Redesigning a nanobody against a Sphingomonadales phosphatase

The target was a phosphatase from Sphingomonadales, possibly a single domain of it: MDGPDPRGIHAWQRIDESMTTSGSLVDADLEEVAALGTRHVIDLAPRQHELSLKDEGEKLKLLGIGYTLIEVPFNKPTEQHYLCFVAALEQAPRPVHLHCVYNFRVSAFLYRYHIECGMDAREAHAIMREHWSPENSDHPAAQPWKAFIERTSQAHQLRSTG

The starting nanobody, numbered sequentially like the target, was: QVQLVESGGGLVQAGGSLRLSCTASGRTFSLFLVAWFRQAPGKERDRVSAIDVYDGYTWYHDSVKGRFTISRDNAKNTVYLQMNSLKPEDTAVYYCAAQDLYSGGVGGSYDYWGQGTQVTVSS

Modelled complex:
Amino acid sequence: MDGPDPRGIHAWQRIDESMTTSGSLVDADLEEVAALGTRHVIDLAPRQHELSLKDEGEKLKLLGIGYTLIEVPFNKPTEQHYLCFVAALEQAPRPVHLHCVYNFRVSAFLYRYHIECGMDAREAHAIMREHWSPENSDHPAAQPWKAFIERTSQAHQLRSTG
Amino acid sequence: QVQLVESGGGLVQAGGSLRLSCTASGRTFSLFLVAWFRQAPGKERDRVSAIDVYDGYTWYHDSVKGRFTISRDNAKNTVYLQMNSLKPEDTAVYYCAAQDLYSGGVGGSYDYWGQGTQVTVSS
């Protein structure tokens, strides 16, 4: 990934040299994301949210960046959403950028992915809590996320056993 | 900066009703989590109800579920707590608090607090 972290992109986080996360993007952010060498964006936000960037996929395509949308209602993350996320993340060319509205959905999805990939639990939790901690959240819809981050997927179970 | 102003507290008989208002100035509430807390003398502050102002998702403490209703009027930058079937146990100072979901902190911190409004329920 090329260059320093942007200073104006909402809820920005550099996970490593090949992966970054954020909240919602605005038009001015797209050139910065492209300048970092980003190849693909995975968006977990519903399209109807007022902060969702209109025509985001088409705008990214004009910059040579792929786009995957997996709309996750904030009150109901599902196992199917997670499995689609894992498939998209593992197929995406790198560097990859992940975002939603506030970096809440992405932080929780990525925590679960990191645990399943064998990351130390303290480290995975520190990465997630940079932008959200479902266990400490007063958000009315946080309860399903507490259970969601503790689950182990069937795909992980298959990889773990062989 | 956001300032929160509560109103609507007072003295009421058991079984009666009050409506609390929390109005924000400075910025709109549209991307805030707003909660009502209450604190009786000698007790810890408890969360009573909360609303995500954008999505409308609500939460209620079990002790008030079915009696209290939280709502919003985004045009007035105001969140309401309608309190029905009031009991002496509801007597407390009620506080409005807000968490900026867009630019605020993480971990359940409330960035802004009102001054509180007294609710007294007499038997």

Every structure and every change in binding described here was computed, not measured.

1. We began with Y54F+Y110H. The binder's Tyr54, in CDR2, lay against target His49 and Glu50 and hydrogen-bonded to the Glu50 backbone, while its Tyr110, in CDR3, hydrogen-bonded to target Asp138. The prediction for this pair was a large regression from the starting design, our first running best. No reliable binding arrangement emerged. Both mutations removed a hydroxyl group, so lost hydrogen bonding was a plausible cause, though we could not assign it to either site.

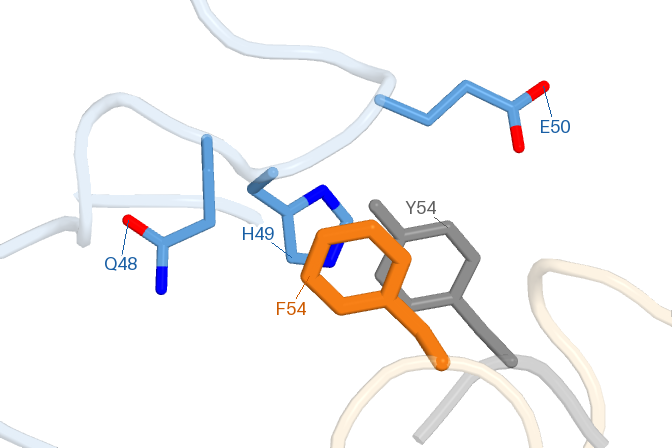
Y54F beside target Gln48, His49 and Glu50, with the old side chain gray, the new one orange and target residues blue. The close-ups each come from a single predicted structure, whose polar contacts are dashed; a bond that most other predictions lack is treated as absent in the text.

2. Next came Y57L+L101Y. The binder's Tyr57, in CDR2, touched target Phe74, Asn75 and Ala141 and hydrogen-bonded to Asn75; its Leu101, in CDR3, rested on target Tyr102 and Phe104. The predicted verdict on binding was steady, so the running best stood. Leu57 touched Asn75 and Pro140 without the hydrogen bond, and Tyr101 added target His139 to leucine's contacts. Meanwhile the binder's own Tyr102 lost contact with the target's Tyr102. Gains and losses may have cancelled.

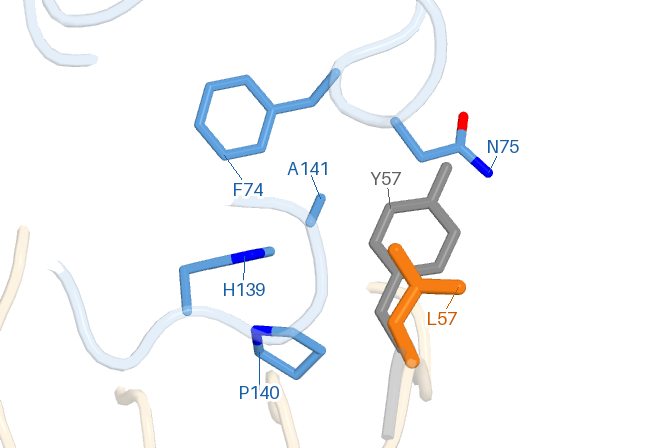
Y57L with target Phe74, Asn75, His139, Pro140 and Ala141.

3. Y57A cut the same binder tyrosine, with its contacts around target Phe74 and Asn75, back to a methyl group. In the model this appeared to leave binding essentially unaffected, and it was not kept. Ala57 touched only target Pro140. The ring and its hydrogen bond apparently contributed little in this design, however useful they looked.

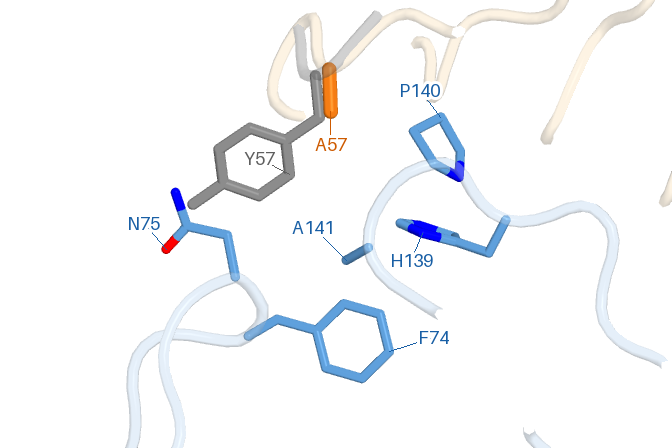
Y57A with target Phe74, Asn75, His139, Pro140 and Ala141.

4. G107S added a small polar side chain in CDR3, where the binder's glycine only grazed target Asn136. Against the running best, the prediction showed no real change, and glycine stayed. Ser107 found no lasting partner, which probably explained the result, although binder Leu31 picked up a contact with target Glu50.

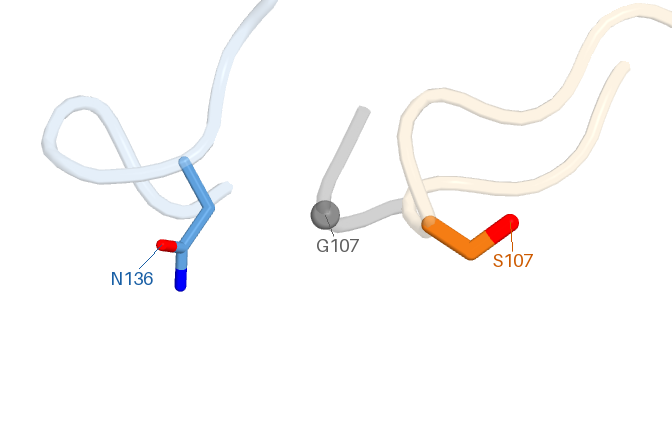
G107S near target Asn136.

5. I51V+L101F shortened binder Ile51, a CDR2 residue that brushed target Pro140, and put a ring in place of Leu101, next to target Tyr102 and Phe104. Predicted binding worsened sharply, and the candidate was dropped. The model could not place it with any certainty. Since the similarly sized tyrosine had been tolerated at 101, bulk alone was an unconvincing reason. Ile51 may have supported its loop from within, but the contacts did not settle the matter.

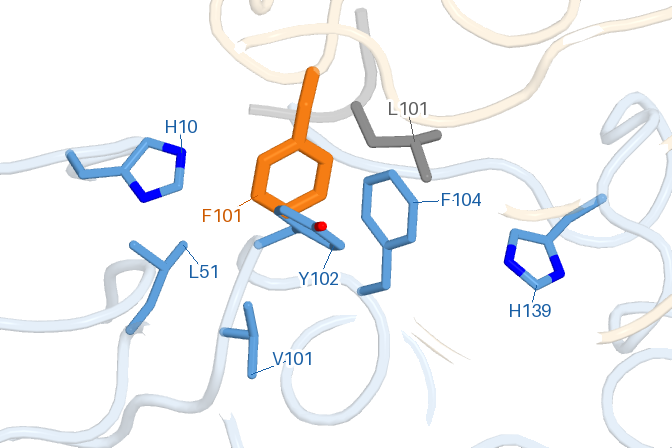
L101F, laid onto the earlier design's pose, with target residues including Tyr102, Phe104 and His139.

6. D52E+Y110R changed the binder's Asp52, in CDR2, which hydrogen-bonded to target His139, along with Tyr110, the partner of target Asp138. As modeled, the pair appeared to impair binding severely and was discarded. It gave no dependable complex, even though glutamate kept the negative charge and arginine could in principle pair with Asp138. Reach and geometry may have mattered more than charge at one or both sites.

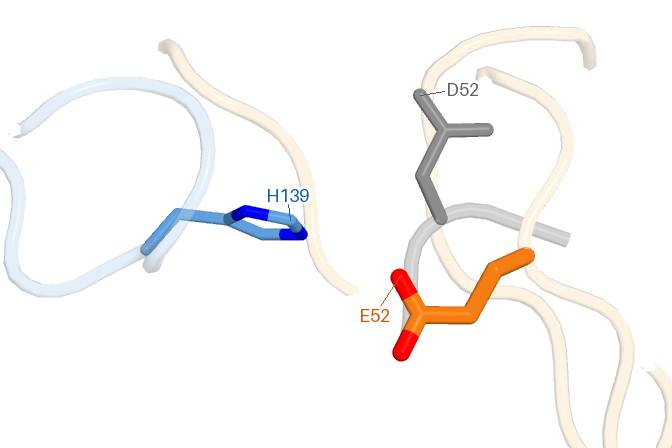
D52E beside target His139.

7. In D52Q+Y102M, the binder exchanged that aspartate for a longer, neutral amide, and its Tyr102 for methionine. This CDR3 tyrosine had touched target His10, Leu51 and Tyr102, with a hydrogen bond from its backbone to His10. The result was a steep predicted regression from the running best, which stayed in place. Again the position on the target was uncertain. A disturbed bond to His139, the missing ring, or both could have been responsible.

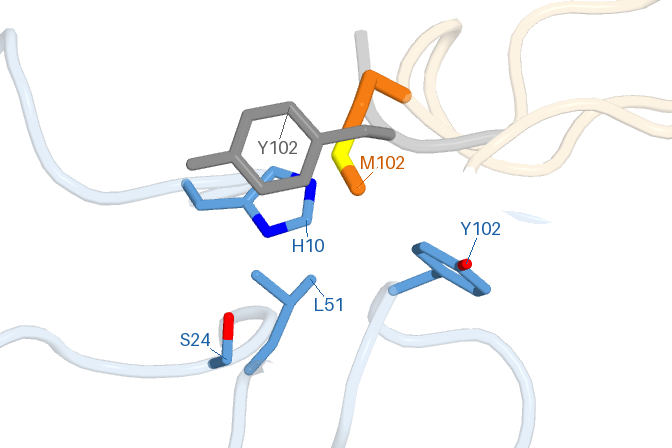
Y102M, laid onto the earlier design's pose, with target His10, Ser24, Leu51 and Tyr102.

8. Y54L replaced the binder tyrosine that lay along target His49 and Glu50 and bonded to the Glu50 backbone. Predicted binding improved, and this candidate became the running best. Leu54 gave up the hydrogen bond and settled against Glu50 and Leu51, while binder Asp55 gained a hydrogen bond to His49. Binder Tyr57 gained contacts with target His139 and Pro140 but lost its bond to Asn75, and framework Arg47 lost its salt bridge to target Asp138. The smaller hydrophobic side chain probably suited Leu51 and let CDR2 reseat. The hydroxyl at 54 was evidently dispensable, which shifted suspicion in the first candidate toward Y110H.

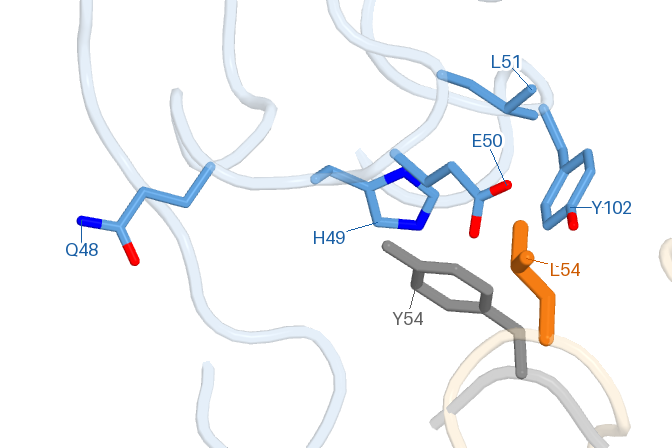
Y54L with target Gln48, His49, Glu50, Leu51 and Tyr102.

9. On that new background, I51Y+Y110T enlarged binder Ile51, at the fringe of target Pro140, and shortened Tyr110, which bonded to target Asp138. The model suggested badly impaired binding, so neither mutation was kept. No trustworthy pose was found. Threonine has a hydroxyl but was probably too short to reach Asp138, and a ring at 51 may have crowded the binder's own structure.

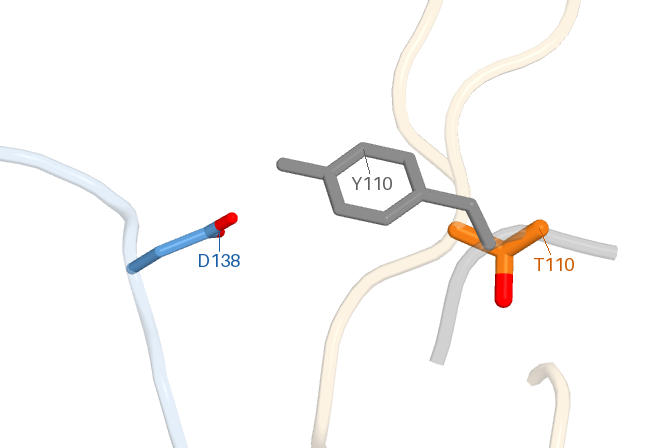
Y110T beside target Asp138.

10. V106G+G108S moved a glycine within CDR3. Binder Val106 had rested on target Arg129, Glu130 and His131, while Gly108 lightly brushed Asn136 and Asp138. The prediction was an improvement on the running best, and both mutations were carried forward. The backbone of Gly106 now hydrogen-bonded to target Trp132 and Ser137, and binder Gly107 made a backbone-to-backbone bond with Asp138. The Arg47 salt bridge returned, while Ser108 only skimmed Asn136 and Ser137. Glycine's flexibility and small size may have let the loop lie closer to the target, although neither mutation was tested alone.

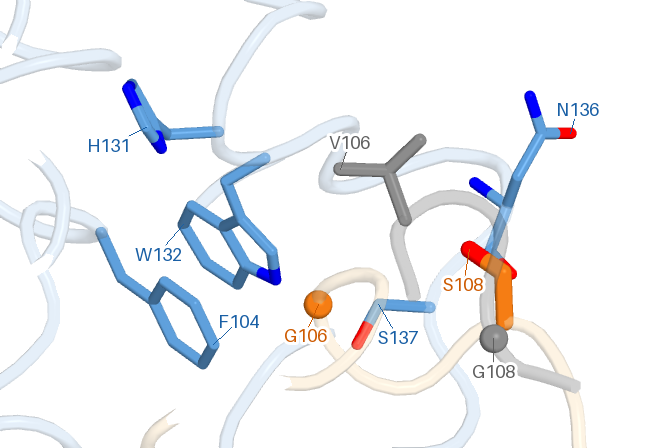
V106G+G108S, with the old binder laid onto the new pose, beside target Phe104, His131, Trp132, Asn136 and Ser137.

11. L54I+G106A made small changes to binder Leu54, which touched target Glu50 and Leu51, and to Gly106, which bonded to Trp132 and Ser137. The computed verdict was much worse binding, and the running best stood. Ile54 kept only Leu51, and Ala106 traded glycine's bonds for a backbone bond to target Ser133. Even a methyl group may have displaced CDR3, and isoleucine's branch near the backbone may have fitted less well than leucine's.

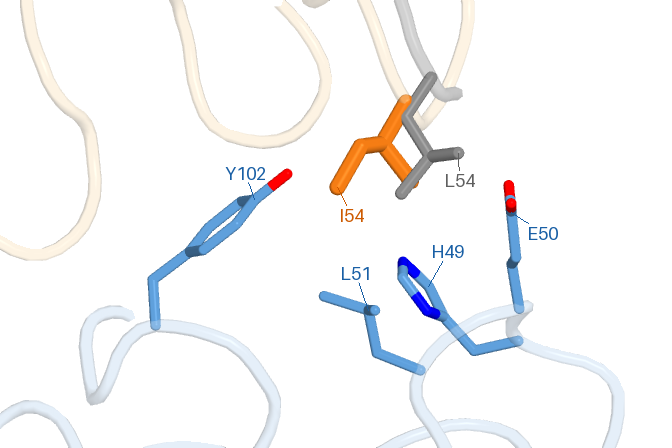
L54I with target His49, Glu50, Leu51 and Tyr102.

12. Y102N+G106S put small polar residues at binder Tyr102, whose contact was now with target His10, and at Gly106, beside Trp132 and Ser137. In the model this appeared to weaken binding greatly, and it was set aside. Asn102 still touched and hydrogen-bonded to His10, but Ser106, like alanine, switched to the backbone of target Ser133. The repeated switch suggested that a side chain at 106 disrupted the loop's fit, though losing the ring at 102 could also have contributed.

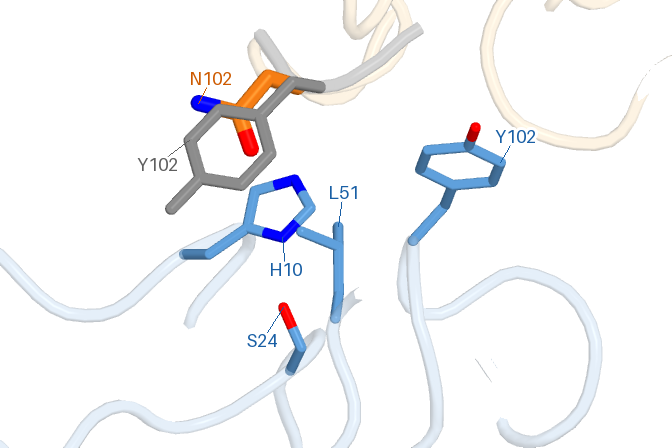
Y102N with target His10, Ser24, Leu51 and Tyr102.

13. T58I swapped a hydroxyl-bearing side chain for a larger hydrophobic one in CDR2, where binder Thr58 had only glancing contact with target Pro140. This was a large predicted regression from the running best and was not retained. The model gave no credible placement. So slight a contact did not explain the loss; threonine may instead have helped position its neighbor Trp59, which rested on Pro140.

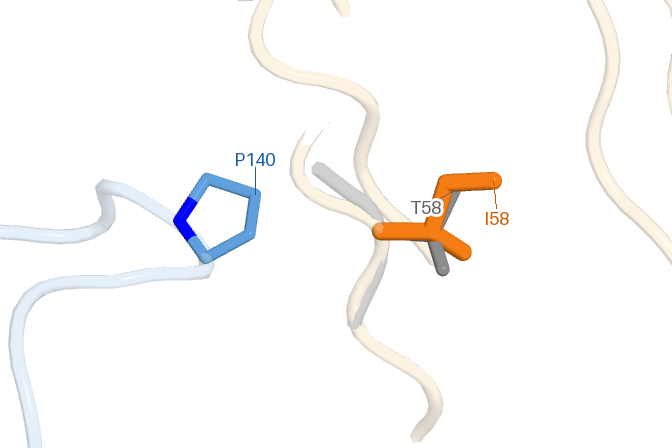
T58I, laid onto the earlier design's pose, near target Pro140.

14. L33I+S109R altered binder Leu33, in CDR1, which lay against target Asp138, His139 and Pro140, and Ser109, in CDR3, which had no persistent target contact. Predicted binding improved, making this the running best. Ile33 kept His139 and Pro140 but left Asp138, and Arg109 found no regular partner. Binder Ser108 gained a backbone-to-backbone bond with target Asn136, while Leu54 lost target Leu51 and Tyr57 lost Pro140. A better-seated CDR3 was a possible reason, but the contacts did not show which mutation helped.

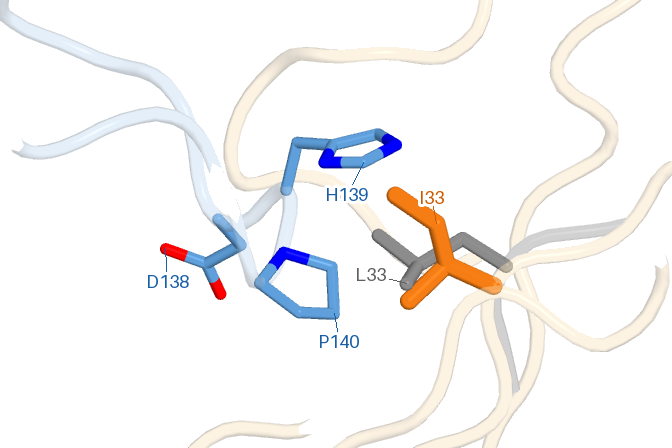
L33I with target Asp138, His139 and Pro140.

15. L101E+G107P introduced a charge at binder Leu101, then touching target Tyr102, Phe104 and His139, and a proline at Gly107, whose backbone bonded to Asp138. What we modeled here appeared to impair binding heavily, leaving the running best unchanged. No convincing complex formed. A carboxylate was probably ill suited to that aromatic patch, and proline, rigid and lacking a backbone NH, could have broken the bond to Asp138.

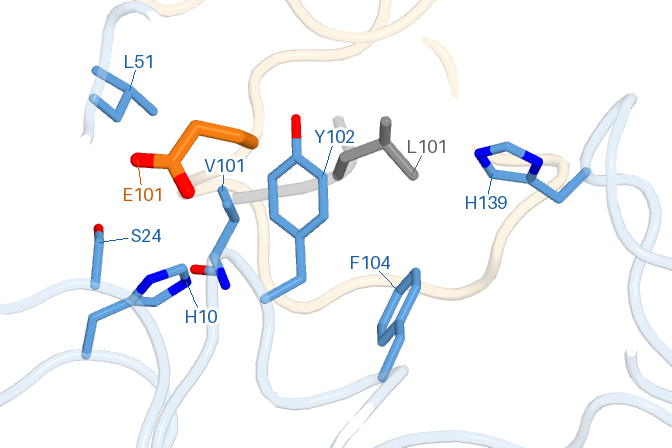
L101E with target residues including Tyr102, Phe104 and His139.

16. L31I+L101P changed binder Leu31, in CDR1, which touched target Leu51, and again Leu101 on the aromatic patch. Against the running best, this was a large predicted regression, and it was dropped. Ile31 made no stable contact, and Pro101 kept only target Tyr102. Binder Phe32 came into contact with target Tyr102, Phe104 and His139, but Leu54 lost Glu50, Tyr57 lost Phe74, and the binder's Tyr102 lost its backbone bond to His10. Proline may have distorted CDR3, or Ile31 may have unseated CDR1; either way, Phe32 did not appear to compensate.

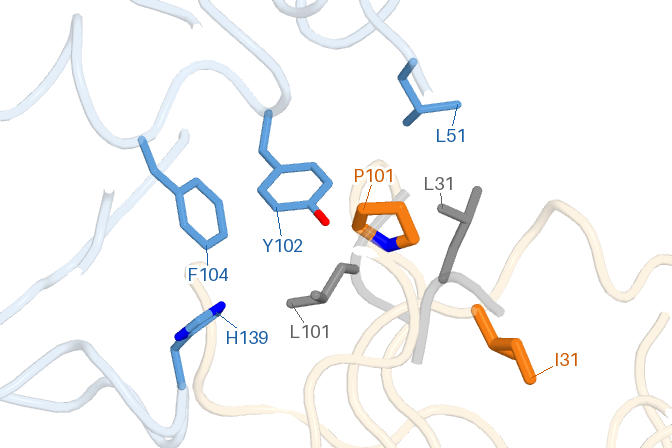
L31I+L101P with target Leu51, Tyr102, Phe104 and His139.

The best design overall was candidate 14, carrying L33I+Y54L+V106G+G108S+S109R. It was predicted to bind far better than the starting nanobody, with a confidently modeled interface, and its sequence was: QVQLVESGGGLVQAGGSLRLSCTASGRTFSLFIVAWFRQAPGKERDRVSAIDVLDGYTWYHDSVKGRFTISRDNAKNTVYLQMNSLKPEDTAVYYCAAQDLYSGGGGSRYDYWGQGTQVTVSS

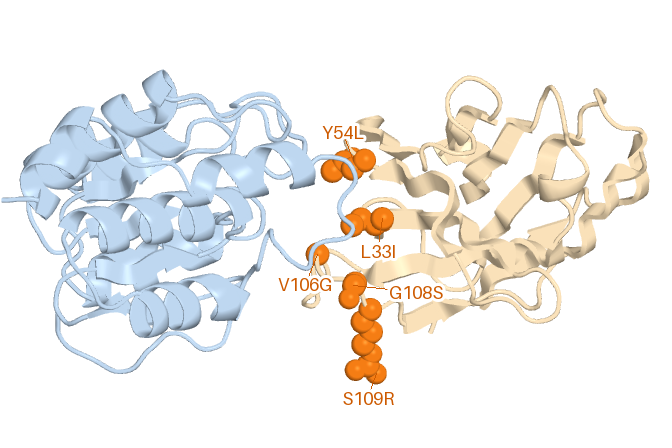
The whole final complex, with the target pale blue, the binder pale orange and the side chains that differ from the start as orange spheres.

So what did this target want? The predictions favored a binder that gripped the target's loop from Trp132 to Ala141. Binder Arg47 supplied a positive charge and Tyr110 a long-reaching hydroxyl for Asp138, the short acidic Asp52 bonded to His139, and the hydrophobic Ile33 and Trp59 covered Pro140. Binder Gly106, Gly107 and Ser108 held the same loop through backbone hydrogen bonds, with no side chain at all preferred at 106.

Around that core, the predictions favored an uncharged, hydrophobic residue such as leucine at binder position 101, against target Tyr102 and Phe104, with the binder's Tyr102 beside His10. Leucines at 31 and 54, together with Asp55, covered the target's His49 to Leu51 stretch. Binder position 57 was forgiving, at least in the starting design.

The predictions argued against replacing binder Asp52, Tyr102 or Tyr110, adding a side chain at 106, putting proline at 101 or 107 or an acid at 101, and disturbing Ile51 or Thr58 despite their slight contacts. Of those warnings, only the one about Thr58 rested on a single mutation; the others came from pairs and were less certain.